# Designing a minibinder for a DeoR-type helix-turn-helix protein

A phenylalanine near the target's amino terminus sits in a largely nonpolar helical patch, with charged side chains nearby. The target is an HTH deoR-type domain-containing protein from the Patescibacteria group, and the binder is a helical miniprotein of 64 residues.

Target sequence: MDSNHFFQLTLGVYRVTELFPKGEPLKLKIREKALEILSDLVLASPNPGVKRLEDAAPAINKNIKIIADFFDLAQSQKWIDSRNFLVLKREYNKIKQNIETELGGIGYRQDSKVKDGDPSEISSNQLFPRQKRIIDILKQNGGAQAGEILKSFEKLSKRTLRRDLGRLVREGMIERVGRCNKVFYKLPTLS

Starting binder: SEKAFRRFALRTIVRTGRGRVRRARRAYERSGSEDAREDYEDAVEIWRDAKRYARDNMRKLRAQ

In silico complex, binder last:
């Protein structure tokens, strides 16, 4: 997406919130979130854009949810025509969808999908391709540090890898072993 | 004006980046962990790019 679009959306937020009652604290809260979203979007767009976009996407998605909730709250107060908030929410949702499309090309998916069937069995169809490759690397090596895993990916940031590893640990698909500078990851021991 | 808003937004982007560097540096100073060091280095790189982006866009605004 064009960065000019991000600035225009943010300016739109400022224009809409200028119509709020004087001293209304929600005005500042909305503007703060809009600027956070703008900053993350603008800084994710330059080269290497896909790597930084993937790193920034969780924060962007979280803040889009928060600003949408703020829009709903402002709409419920009936200070101004509700169509202002509908337009703003639609524009932020388009950004969210564009991020999902751009990241979908690398096989990443924020998991809102419910796992079906036997929870003790993990099929390749339920894993993102990157997560499957991480598990394959650990299977082949018996364990690896994050830096070793990172070498198998051309455009993956350390931050995104750490986030994926943390998710896999929380979901029980891998284990974290060691402390501080000697942390490595391995497949769970079957007991 | 729209031009004034863009200048404000560009300055805010740079300031946000600096704030993230400061917080990441503090986190590294507390923990000494490799993860915190990498977060700090990433924040510095992002902040440097923010400054370059803002400089380039300020030049474009002047040319209008």
């Amino acid at each position: 997406m064009d960065s000019n679009h991000f600035f225009q959306l943010t300016l739109g937020v400022y224009r809409v919130t200028e119509l709020f009652p004087k001293g209304e604290p929600l005005k500042l809260k909305i503007r703060e979130k809009a600027l956070e979203i703008l900053s993350d979007l603008v800084l994710a767009s330059p080269n290497p854009g896909v790597k930084r976009l993937e790193d920034a996407a969780p924060a962007i998605n979280k803040n889009i949810k928060i600003i949408a909730d703020f829009f709903d709250l402002a709409q419920s107060q009936k200070w101004i025509d509700s169509r202002n908030f509908l337009v703003l929410k639609r524009e932020y949702n388009k950004i969210k969808q564009n991020i999902e499309t751009e990241l979908g090309g690398i096989g990443y998916r924020q998991d809102s999908k419910v796992k079906d069937g036997d929870p003790s069995e993990i099929s390749s169809n339920q894993l993102f391709p990157r997560q499957k490759r991480i598990i394959d690397i650990l299977k082949q090596n018996g364990g690896a540090q994050a830096g070793e895993i990172l070498k198998s990916f051309e455009k993956l940031s350390k931050r995104t890898l750490r986030r994926d590893l943390g998710r896999l640990v929380r979901e029980g698909m891998i284990e974290r072993v060691g402390r501080c500078n000697k942390v490595f990851y391995k497949l769970p021991t079957l007991s | 004006s729209e031009k004034a808003f863009r200048r404000f937004a560009l300055r805010t982007i740079v300031r946000t980046g600096r704030g993230r560097v400061r917080r990441a540096r503090r986190a590294y100073e507390r923990s000494g962990s490799e993860d915190a060091r990498e977060d700090y280095e990433d924040a510095v790189e992002i902040w440097r790019d923010a400054k370059r982006y803002a400089r380039d866009n300020m030049r474009k605004l002047r040319a209008q």

Nothing here is measured in a laboratory: structures and binding effects alike are predictions. Each mutant carries two replacements in the binder and is compared with its parent, the best design so far.

## Phe5→Gly and Glu38→Leu

Problem: Phe5, in the binder's first helix, rests on target Thr10, Leu11 and Tyr14. Glu38, in the second, forms salt bridges with target Lys158 and Arg162. What happens when they become glycine and leucine?

Solution: The mutant ranks far worse and cannot be placed reliably on the target. Losing either the ring or the charge could be responsible.

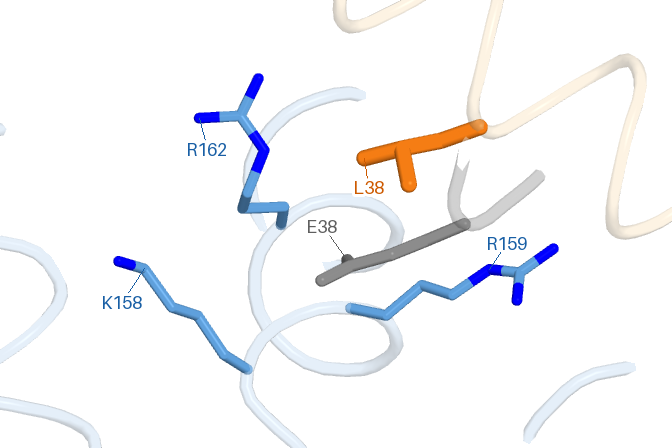
Glu38→Leu, with the old side chain gray, the new one orange, and target Lys158, Arg159 and Arg162 blue. In every panel, a dashed line is a polar contact in that particular model; the text follows the consensus of the predictions, so the two can differ.

## Glu2→Phe and Phe5→Ile

Problem: Binder Glu2 hydrogen-bonds to target Gln8 and, like Phe5, touches target Leu11. How do phenylalanine at 2 and isoleucine at 5 fare?

Solution: Computed binding goes down. The new phenylalanine meets target Leu11 and Arg15 without the hydrogen bond, while isoleucine misses target Thr10, perhaps covering the patch less well than a ring.

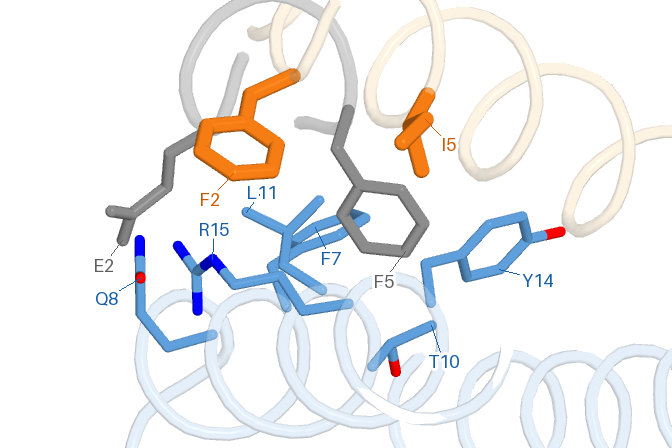
Phe5→Ile and Glu2→Phe beside target Gln8, Thr10, Leu11, Tyr14 and Arg15.

## Ala9→Tyr and Thr16→Ser

Problem: Along the first helix, Ala9 lies against target Phe7 and Thr16 grazes target Ser39. What do tyrosine and serine do here?

Solution: The predicted effect is strongly negative, leaving no dependable binding arrangement. Tyrosine may be too large for alanine's space, though serine's share is unknown.

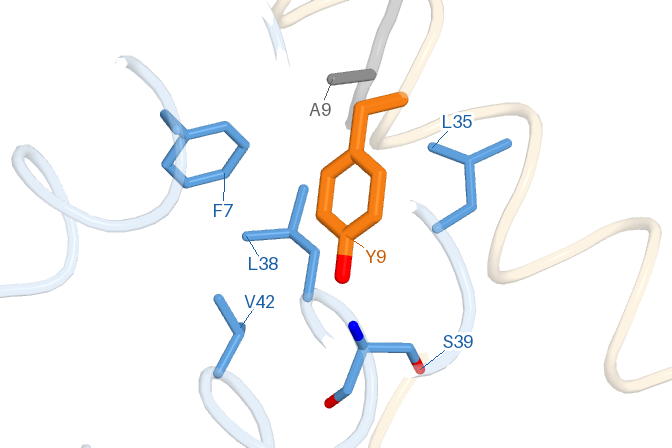
Ala9→Tyr among target Phe7, Leu35, Leu38, Ser39 and Val42.

## Phe5→Thr and Tyr53→Ile

Problem: Binder Phe5 covers the patch around target Leu11. Tyr53, in the second helix, touches target Phe7 and Val42 and hydrogen-bonds to target Ser3. What if they become threonine and isoleucine?

Solution: Computed binding drops sharply, and the binder's placement becomes uncertain. Removing both rings probably sacrifices too much nonpolar contact.

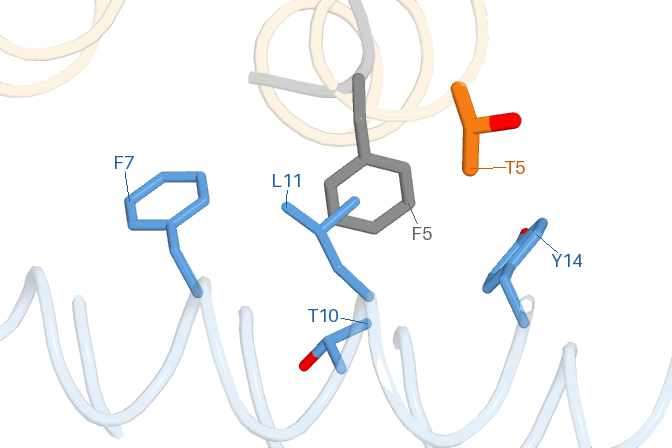
Phe5→Thr with target Phe7, Thr10, Leu11 and Tyr14.

## Phe5→Tyr and Phe8→Val

Problem: Binder Phe5 and Phe8 both touch target Tyr14, and Phe8 also reaches target Leu35. How do tyrosine and valine compare?

Solution: The mutant ranks about level, and the parent stays. Tyrosine keeps the ring's contacts and hydrogen-bonds to the backbone of target Phe7 and Leu11, while valine makes no lasting contact. Gain and loss may cancel.

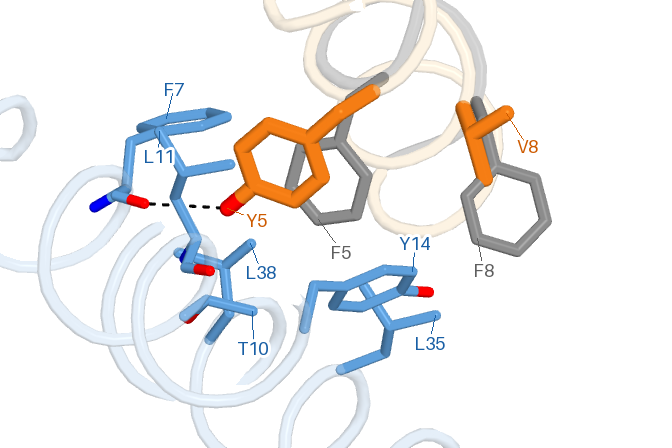
Phe5→Tyr and Phe8→Val near target Phe7, Leu11, Tyr14 and Leu35.

## Arg6→Met and Ser33→Thr

Problem: Binder Arg6 lies on target Phe7 and hydrogen-bonds to target Asn4. Ser33, in the binder's loop, brushes target Asn181. What follows with methionine and threonine?

Solution: This mutant ranks better and becomes the parent. Methionine stays on target Phe7, the new threonine has no stable partner, and binder Thr16 gains a hydrogen bond to target Ser39. A flexible nonpolar chain plausibly suits the ring, but neither replacement is tested alone.

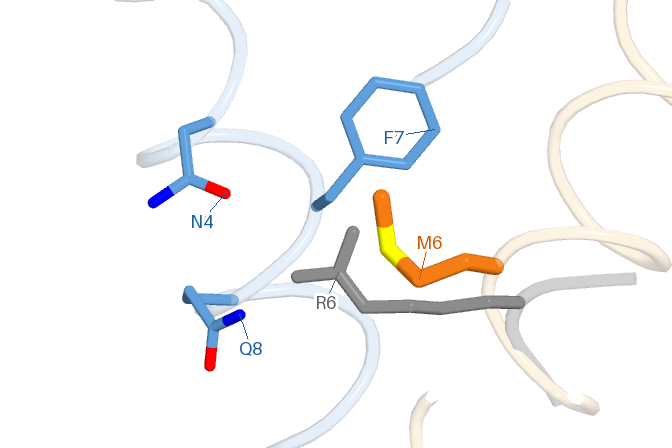
Arg6→Met beside target Asn4, Phe7 and Gln8.

## Asp42→Tyr and Tyr53→Val

Problem: In the second helix, Asp42 only skims target Arg159 and Arg162, while Tyr53 contacts target Phe7 and Val42. What is the effect of tyrosine at 42 and valine at 53?

Solution: Computed binding hardly changes, so the parent is retained. The new tyrosine lies against target Arg159 and hydrogen-bonds to target Asp55, and valine touches target Pro46. These contacts may offset those given up.

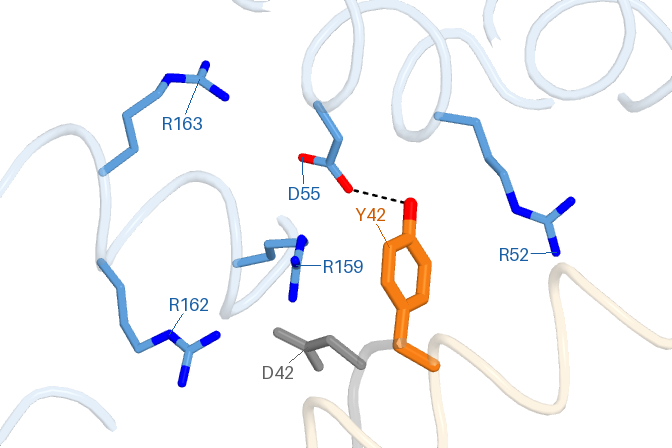
Asp42→Tyr with target Asp55, Arg159 and Arg162.

## Leu10→Val and Ile46→Val

Problem: First-helix Leu10 touches target Phe7, and second-helix Ile46 touches target Leu43 and Arg52. What does shortening both to valine do?

Solution: The mutant is predicted to bind far more weakly. Both valines keep the same partners, and although binder Thr16 loses its hydrogen bond, the contacts do not explain so large a drop.

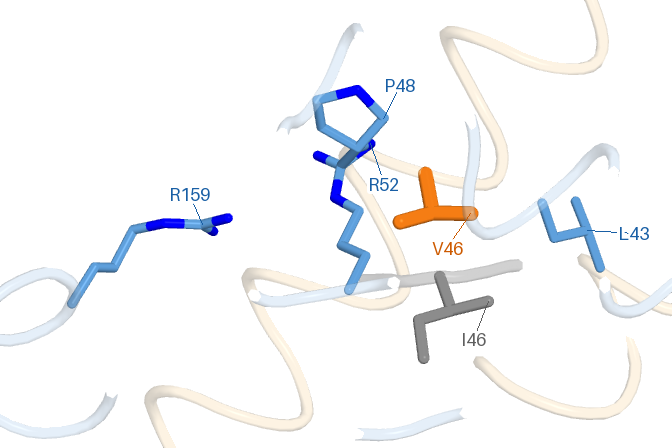
Ile46→Val near target Leu43, Pro48 and Arg52.

## Phe8→Asp and Ile46→Gln

Problem: Binder Phe8 rests on target Leu35, and Ile46 on target Leu43 and Arg52. How do aspartate and glutamine perform there?

Solution: The pair ranks far worse. Aspartate only grazes target Tyr14, and glutamine keeps just target Arg52. Polar groups are probably poor company for the two target leucines.

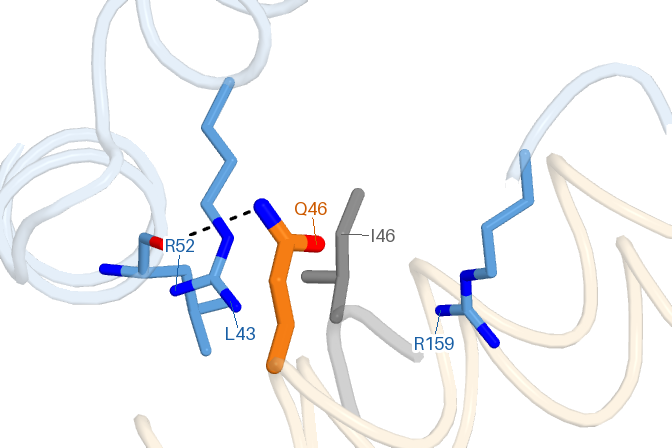
Ile46→Gln beside target Leu43, Arg52 and Arg159.

## Thr16→Ile and Tyr28→Leu

Problem: Binder Thr16 hydrogen-bonds to target Ser39, while Tyr28, later in the same helix, makes no consistent target contact. What comes of isoleucine and leucine?

Solution: Computed binding goes up, and both replacements carry forward. Isoleucine gives up the hydrogen bond and settles on target Leu35. That nonpolar contact may be worth more, though an indirect contribution from position 28 is possible.

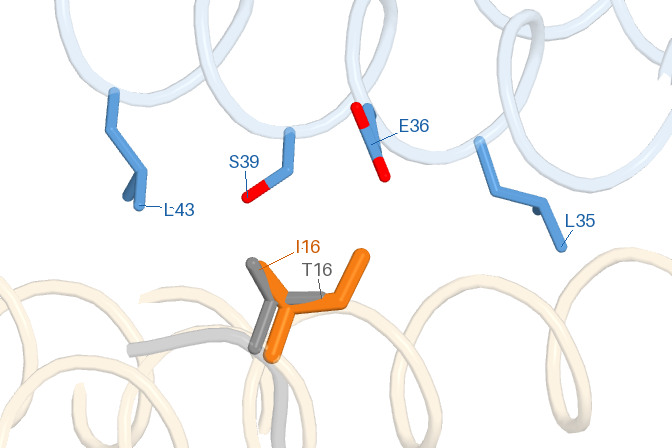
Thr16→Ile among target Leu35, Glu36, Ser39 and Leu43.

## Thr12→Glu and Glu45→Asp

Problem: First-helix Thr12 contacts target Leu35, and second-helix Glu45 just reaches target Arg52. How does a mutant with glutamate and aspartate rank?

Solution: It ranks better and is the new parent. Glutamate keeps target Leu35 but approaches the like-charged target Glu32, while aspartate has no regular partner. These contacts do not explain the gain, though a new salt bridge from binder Asp42 to target Arg162 may contribute.

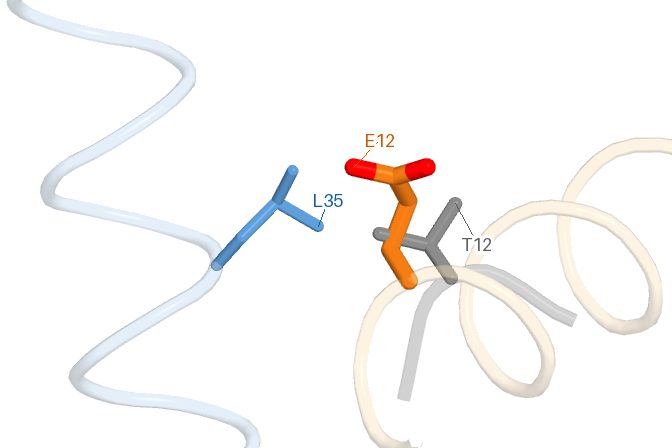
Thr12→Glu next to target Leu35.

## Ala9→Phe and Arg20→Tyr

Problem: Binder Ala9 sits against target Phe7, and Arg20, farther along that helix, forms a salt bridge with target Asp40. What if both become aromatic?

Solution: The predicted effect is strongly negative. The binder shifts, phenylalanine lands on target Thr10, Leu11 and Tyr14, and the salt bridge disappears. Crowding at 9 and lost charge at 20 are both plausible causes.

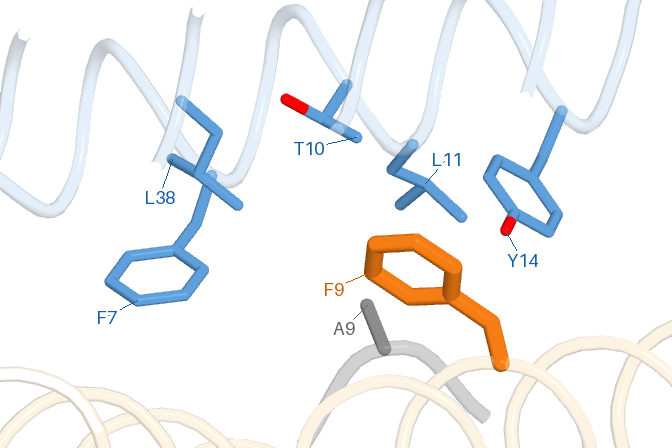
Ala9→Phe with target Phe7, Thr10, Leu11 and Tyr14.

## Glu12→Tyr and Arg20→Met

Problem: Binder Glu12 lies on target Leu35, and Arg20 pairs with target Asp40. What do uncharged tyrosine and methionine bring?

Solution: Computed binding falls steeply. Tyrosine still touches target Leu35, but the binder moves and its Ile16 leaves target Leu35 and Glu36. Methionine cannot form the salt bridge, which may help hold the helix in register.

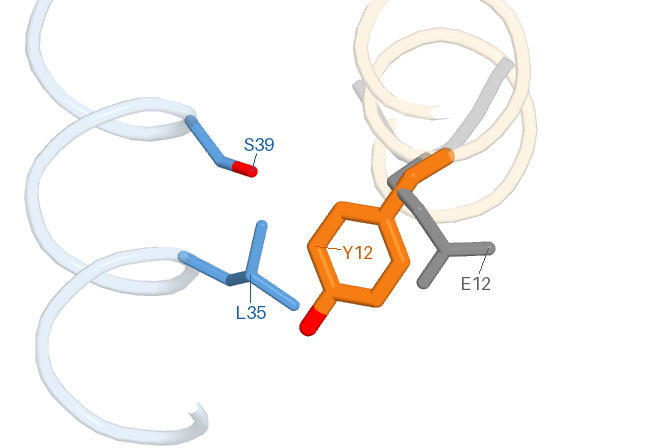
Glu12→Tyr beside target Leu35 and Ser39.

## Arg20→Asp and Asp35→Trp

Problem: Binder Arg20 pairs with target Asp40, and second-helix Asp35 with target Arg176. Where do aspartate at 20 and tryptophan at 35 lead?

Solution: The mutant is predicted to bind more weakly. Aspartate finds no lasting partner, and tryptophan leans on target Gly166 and Arg176, apparently too little to repay two broken salt bridges.

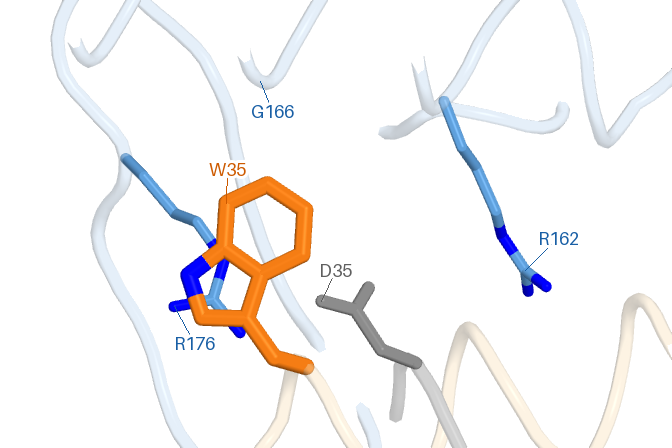
Asp35→Trp near target Arg162, Gly166 and Arg176.

## Leu10→Lys and Arg15→His

Problem: In the first helix, Leu10 touches target Phe7 and Arg15 pairs with target Glu32. What changes with lysine and histidine?

Solution: The mutant ranks far worse. Lysine still meets target Phe7, but binder Ile13 no longer does, and histidine loses the salt bridge. Either the added charge at 10 or the lost pairing could matter.

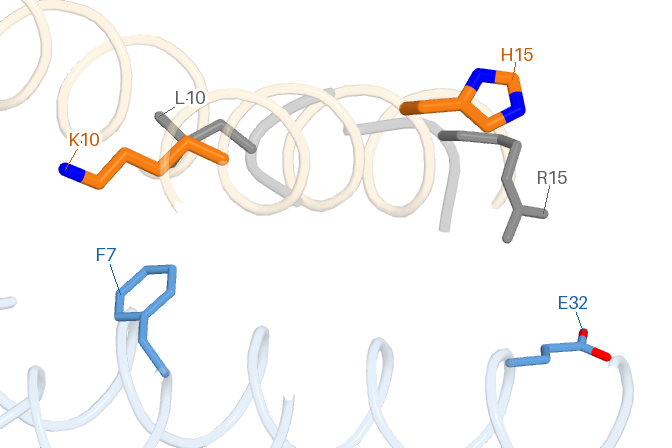
Leu10→Lys and Arg15→His with target Phe7 and Glu32.

## What does this target want?

The best design carries Arg6→Met, Thr12→Glu, Thr16→Ile, Tyr28→Leu, Ser33→Thr and Glu45→Asp. It ranks far better than the start, with a confidently predicted interface.

Final binder: SEKAFMRFALREIVRIGRGRVRRARRALERSGTEDAREDYEDAVDIWRDAKRYARDNMRKLRAQ

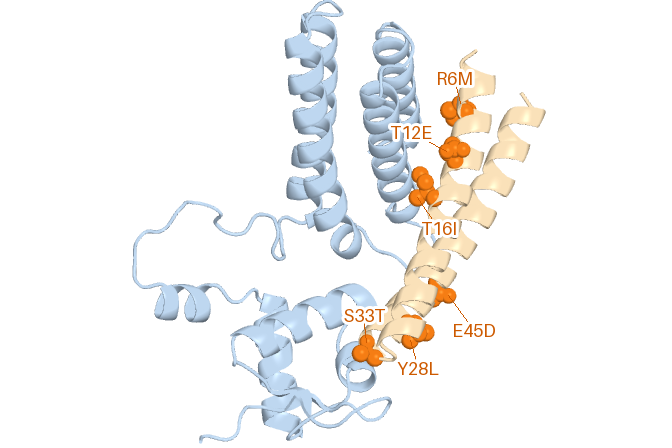
The final complex, with the target pale blue, the binder pale orange and the replaced side chains as orange spheres.

The predictions favor a nonpolar face on the binder's first helix: an aromatic ring at 5 against target Leu11 and Tyr14, Met6, a small Ala9, Leu10 and Ile13 around target Phe7, and Ile16 on target Leu35. From the second helix, Ala50 and Tyr53 cover target Leu43.

Complementary charges flank this core. Binder Arg15 and Arg20 pair with target Glu32 and Asp40, while acidic side chains at binder positions 35, 38, 39 and 42 meet target Arg162 and Arg176.

Because replacements come in pairs, lessons about single positions remain inferences. With that caution, the predictions argue against losing the ring at 5, adding bulk at 9, putting shorter or polar side chains at 10 and 46, and removing the arginines at 15 and 20.